Researcher: The surface this antibody Fv covers is a patch of helices and loops on a Rap1a immunity protein domain-containing protein from Marichromatium.

The target is: MRSTPSLRQRLLTACLLPLLAAPALALERQDFDYETTRNLYNICSVPSGDAHAMTAALACRAFIEATMQYHDAVSAHEALEPLVCHPPKATLADAQAAFLDWAGKHADEGSLMDEVPVKGVVRALAERYPCR

The starting Fv is: VH: QVQLQQSDAELVKPGASVKISCKASGYIYAFYAIHWVKQKPEQGLEWIGYIFLEFGITKYNEKFKGKATLTADKSSSTAYMQLNSLTSEDSAVYFCKMGIKGYWGQGTTLTVSS VL: DIVMTQSQKFMSTSLGNRVSVTCKASQNVGNSVAWFQQKPGQSPKTLIYSASNRASGVPDRFTGSGSGTDFTLTINNVQSEDLAEYFCQQSWDGPRTFGGGTKLEIK

How do they meet?

Modeller: Heavy-chain loops cover a hydrophobic area around target Leu83, bordered by Lys119 and Arg123, and the loop from Ala79 to Glu81. The light chain reaches Ala79, Glu81 and Arg132. Binder residues carry H: for heavy or L: for light, numbered sequentially along each chain, while target residues have no prefix. All structures and outcomes here are computed, and none is confirmed by experiment.

Researcher: Each variant is compared with its parent, the best design so far. What does H:p.Phe55Ile do?

Modeller: H:Phe55, in CDR-H2, lies against Leu83, Lys119, Val122 and Arg123, and its backbone hydrogen-bonds to Arg123. The swap is computed to be unfavorable. Isoleucine keeps everything there except Val122, while H:Phe31 gains Lys119 and H:Tyr29 loses a backbone bond to Tyr70. The smaller side chain probably fills the site less well.

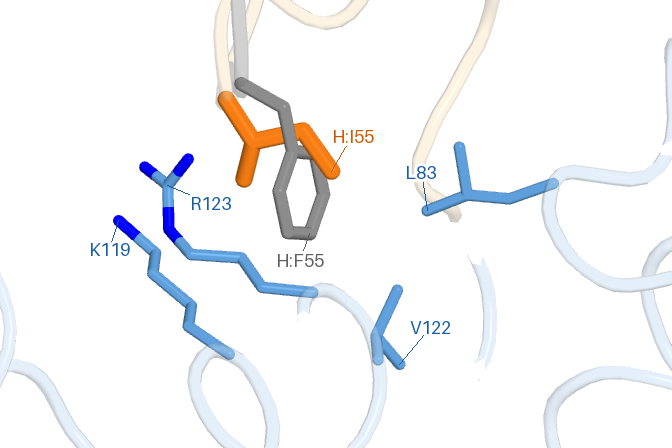
H:p.Phe55Ile beside Leu83, Lys119, Val122 and Arg123, with the old side chain gray, the new one orange and target residues blue. The close-ups each come from a single predicted structure, whose polar contacts are dashed; the description keeps to bonds found in a majority of the models.

Researcher: And H:p.Phe55Gln, at the same spot?

Modeller: Replacing that ring with glutamine makes the Fv far less likely to bind, by the model. No reliable pose emerges. A polar amide presumably suits Leu83 and Val122 even less than isoleucine, which is at least hydrophobic.

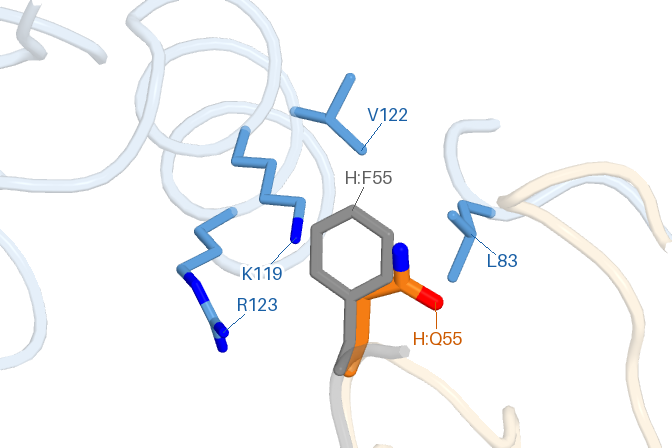
H:p.Phe55Gln with target Leu83, Lys119, Val122 and Arg123.

Researcher: What about H:p.Phe31Tyr, L:p.Tyr49Leu and L:p.Asp93Trp together?

Modeller: H:Phe31 in CDR-H1 touches Leu83 and Val118, framework L:Tyr49 touches Ala79, and L:Asp93 in CDR-L3 touches Arg132. The combination is computed to be strongly unfavorable. Its placement is uncertain, and no single swap can be blamed. A hydroxyl among hydrophobic residues, a lost ring and a lost acid near arginine are all possible costs.

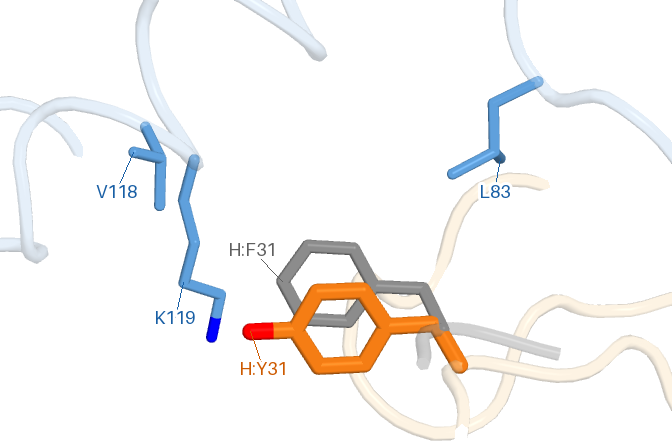
H:p.Phe31Tyr with target Leu83, Val118 and Lys119.

Researcher: How does L:p.Arg96Leu fare?

Modeller: L:Arg96, in CDR-L3, forms a salt bridge with Glu81. This variant is less likely to bind, by the model. Leucine makes no lasting target contact. H:Ile100 picks up Leu80, but CDR-H1 gives up contacts with Tyr70, Val74 and Leu80. The missing charge pair is the likely cause.

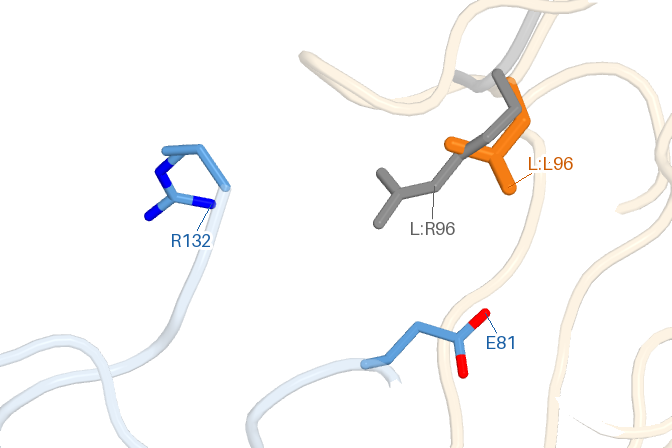
L:p.Arg96Leu with target Glu81 and Arg132.

Researcher: What happens with H:p.Ala30Tyr, H:p.Phe52Arg and H:p.Lys101His?

Modeller: These span the heavy-chain CDRs. H:Ala30 touches Val74, H:Phe52 rests on Glu81 and Leu83, and H:Lys101 lies along Glu78 and Ala79 while hydrogen-bonding to the His77 backbone. The set is computed to be highly unfavorable, leaving no dependable pose. Crowding at Val74, charge against Leu83 or histidine's shorter reach might each contribute.

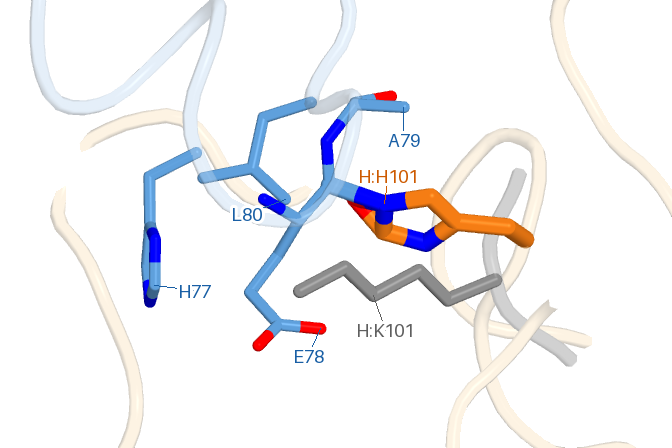
H:p.Lys101His with target His77, Glu78, Ala79 and Leu80.

Researcher: And H:p.Glu54Lys?

Modeller: H:Glu54, in CDR-H2, sits against Lys119 in a salt bridge. The variant is much less likely to bind, by the model, and cannot be placed with confidence. Repulsion is a plausible reason, since the swap adds positive charge beside Lys119, which already has framework H:Lys74 nearby.

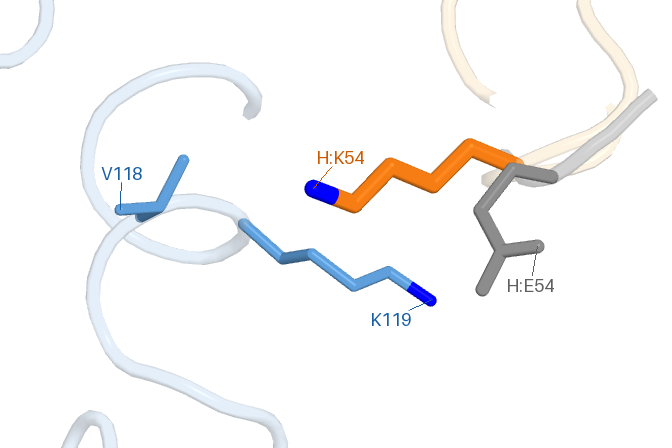
H:p.Glu54Lys laid onto the parent's pose, with target Val118 and Lys119.

Researcher: What does H:p.Ile100Leu do?

Modeller: H:Ile100, in CDR-H3, touches Ala79, and their backbones share a hydrogen bond. The swap is computed to be favorable, so this variant becomes the parent. Leucine keeps both interactions, while H:Tyr29 loses its bond to Tyr70 and H:Ala30 leaves Val74. These contacts do not explain the gain, though branching farther from the backbone may ease the loop's fit.

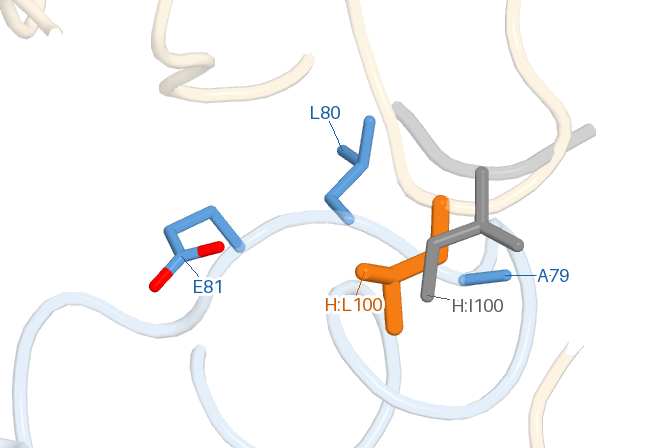
H:p.Ile100Leu with target Ala79, Leu80 and Glu81.

Researcher: On that parent, what about H:p.Phe31Tyr, H:p.Leu100Ala and L:p.Arg96Leu?

Modeller: H:Phe31 meets Leu83 and Val118, H:Leu100 holds Ala79, and L:Arg96 pairs with Glu81. Together the swaps are computed to be unfavorable. Tyrosine keeps only Leu83, alanine retains the Ala79 interactions, and the salt bridge disappears, although H:Lys59 gains a bond to the Cys131 backbone. L:p.Arg96Leu is costly alone and probably contributes, but the other swaps' shares are unknown.

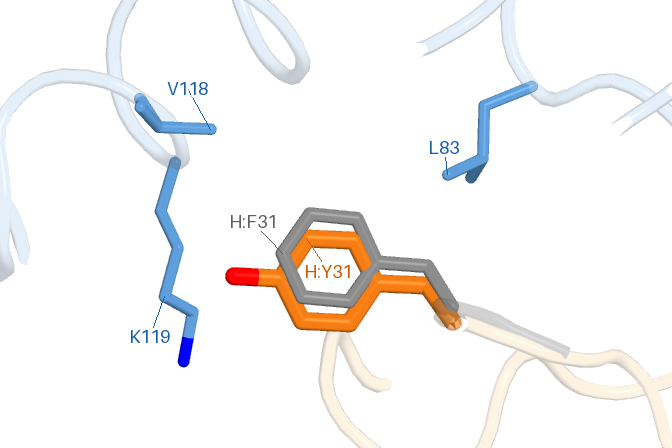
H:p.Phe31Tyr near target Leu83, Val118 and Lys119.

Researcher: How about H:p.Tyr32Phe, H:p.Lys59Tyr and L:p.Tyr49Leu?

Modeller: H:Tyr32 in CDR-H1 contacts Leu80, H:Lys59 in CDR-H2 hydrogen-bonds to the Arg132 backbone, and L:Tyr49 meets Ala79. This variant is far less likely to bind, by the model, and has no trustworthy pose. Both variants containing L:p.Tyr49Leu fare badly, which makes it suspect without isolating it.

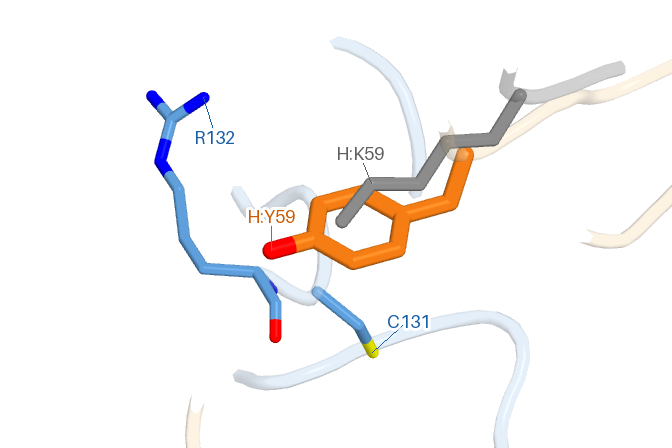
H:p.Lys59Tyr with target Cys131 and Arg132.

Researcher: What comes of H:p.Ala30Ile, H:p.Ala33Asn and H:p.Glu54Asp?

Modeller: In the parent's CDR-H1, H:Ala30 has no stable contact and H:Ala33 touches Glu81. H:Glu54 engages Lys119 through packing, a salt bridge and its own backbone. The trio is computed to be favorable and is carried forward. H:Ile30 grazes Val118 and Lys119, H:Asn33 grazes Glu81, and H:Asp54 keeps only the backbone bond. H:Tyr50 and H:Phe52 lose Glu81, but H:Phe31 gains Tyr70, His71 and Val74. That fuller seating of the ring may explain the gain, though no one swap can take credit.

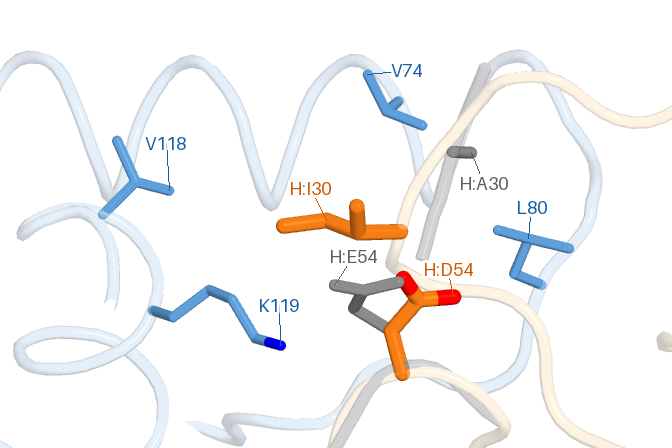
H:p.Glu54Asp and H:p.Ala30Ile with target Val74, Leu80, Val118 and Lys119.

Researcher: And L:p.Trp92Tyr?

Modeller: L:Trp92, in CDR-L3, leans on Arg132 and hydrogen-bonds to it through its own backbone. The variant is more likely to bind, by the model, and becomes the parent. Tyrosine stays against Arg132 without that bond, so the contacts leave the gain unexplained. Perhaps a smaller side chain is easier to accommodate.

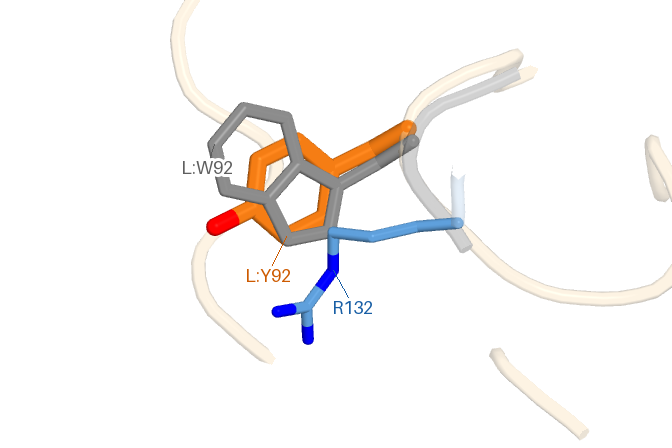
L:p.Trp92Tyr with target Arg132.

Researcher: What about H:p.Phe55Thr, L:p.Asp93Glu and L:p.Arg96His?

Modeller: H:Phe55 still occupies its site by Leu83 and Val122. L:Asp93 now has a salt bridge with Arg132, and L:Arg96 bonds to both Glu81 and the Arg132 backbone. The combination is computed to be very unfavorable, with no credible pose. That fits the single swaps at H:Phe55 and L:Arg96, but says little about L:p.Asp93Glu itself.

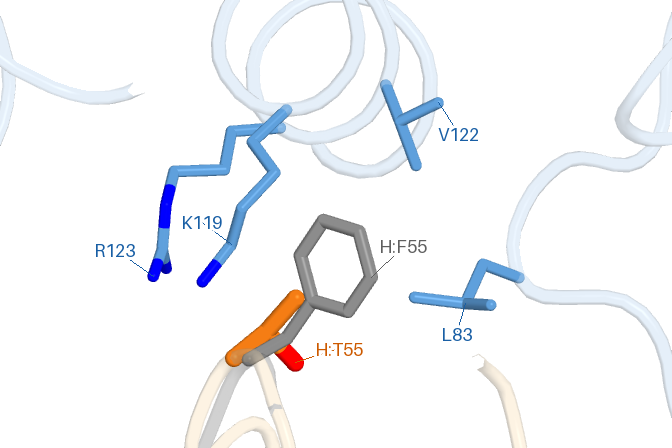
H:p.Phe55Thr laid onto the parent's pose, with target Leu83, Lys119, Val122 and Arg123.

Researcher: How does H:p.Lys59Trp fare?

Modeller: H:Lys59 only brushes Arg132 in this parent. The variant is much less likely to bind, by the model. Tryptophan just reaches Cys131, while H:Asn33 and H:His35 gain contacts with Glu81, none of which accounts for so large a drop. Since tyrosine here also appears in a poor variant, the position may dislike aromatic bulk or need the charge.

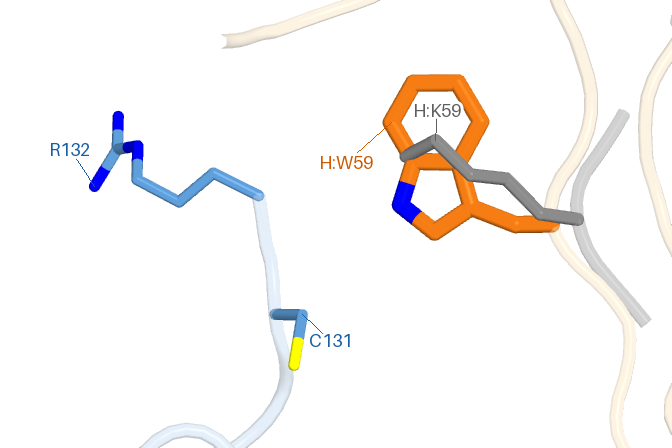
H:p.Lys59Trp with target Cys131 and Arg132.

Researcher: And H:p.Tyr29Trp?

Modeller: H:Tyr29, in CDR-H1, now rests on Val74 and Glu78. The swap is computed to be unfavorable. Tryptophan meets Tyr70 and Val74 but leaves Glu78, and H:Tyr32 also loses its packing there. H:Asp54 trades its backbone bond to Lys119 for a salt bridge, and H:Asn33 and H:His35 gain contacts with Glu81. The larger ring may shift the loop away from Glu78.

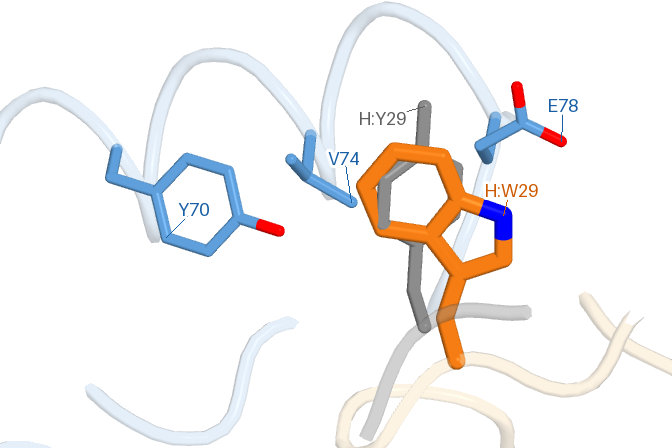
H:p.Tyr29Trp with target Tyr70, Val74 and Glu78.

Researcher: What does L:p.Tyr92Asp do?

Modeller: L:Tyr92 lies against Arg132. The variant is about as likely to bind as the parent, by the model, so tyrosine stays. Aspartate forms a salt bridge with Arg132, and H:Ile30 settles against Lys119. Charge pairing seems to compensate for the lost ring.

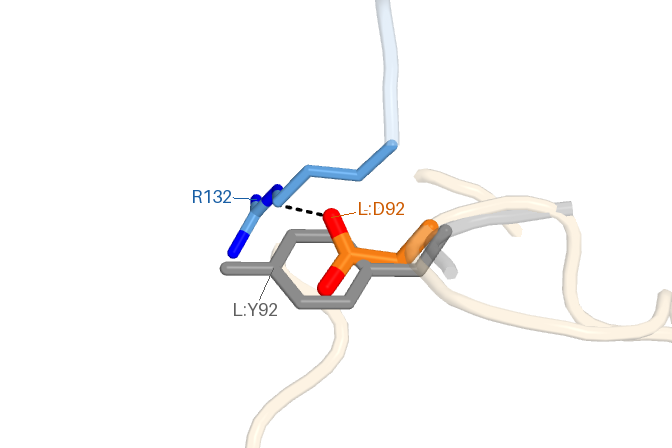
L:p.Tyr92Asp with target Arg132.

Researcher: And H:p.Tyr32Ile?

Modeller: H:Tyr32 touches Glu78 and Leu80 and hydrogen-bonds to Glu78. The swap is computed to be roughly neutral and is not kept. Isoleucine retains only Leu80, while H:Asn33 and H:His35 gain contacts with Glu81, which may offset the loss.

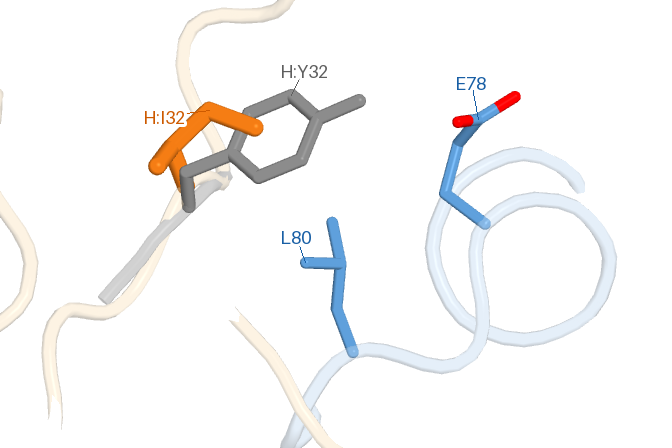
H:p.Tyr32Ile with target Glu78 and Leu80.

Researcher: Which design is best overall?

Modeller: The one carrying H:p.Ala30Ile, H:p.Ala33Asn, H:p.Glu54Asp, H:p.Ile100Leu and L:p.Trp92Tyr. It is far more likely to bind than the start, by the model, and its interface is predicted with confidence.

Its sequence is: VH: QVQLQQSDAELVKPGASVKISCKASGYIYIFYNIHWVKQKPEQGLEWIGYIFLDFGITKYNEKFKGKATLTADKSSSTAYMQLNSLTSEDSAVYFCKMGLKGYWGQGTTLTVSS VL: DIVMTQSQKFMSTSLGNRVSVTCKASQNVGNSVAWFQQKPGQSPKTLIYSASNRASGVPDRFTGSGSGTDFTLTINNVQSEDLAEYFCQQSYDGPRTFGGGTKLEIK

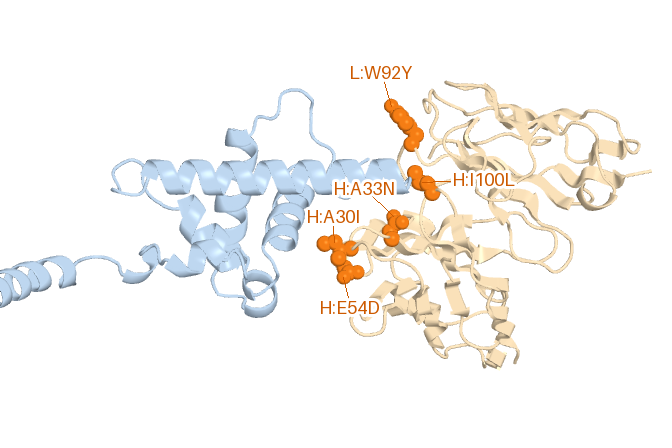
The whole final complex, with the target pale blue, the binder pale orange and side chains that differ from the start as orange spheres.

Researcher: So what does this target want from a binder?

Modeller: The predictions favor aromatic rings over the hydrophobic area around Leu83. H:Phe55 has the clearest support, with H:Phe52 alongside and H:Phe31 reaching Tyr70, His71 and Val74. Along Ala79 to Glu81, they favor H:Leu100 with its backbone bond to Ala79. H:Ile30, H:Asn33 and H:Asp54 are supported only as a set.

They also favor complementary charges: L:Arg96 at Glu81, an acid at H:54 near Lys119 and, less certainly, L:Asp93 at Arg132. There is latitude at L:92, for tyrosine or aspartate, and at H:32, for tyrosine or isoleucine.

They argue against smaller or polar replacements for H:Phe55, lysine at H:54, removing the charge of L:Arg96, and tryptophan at H:29 or H:59.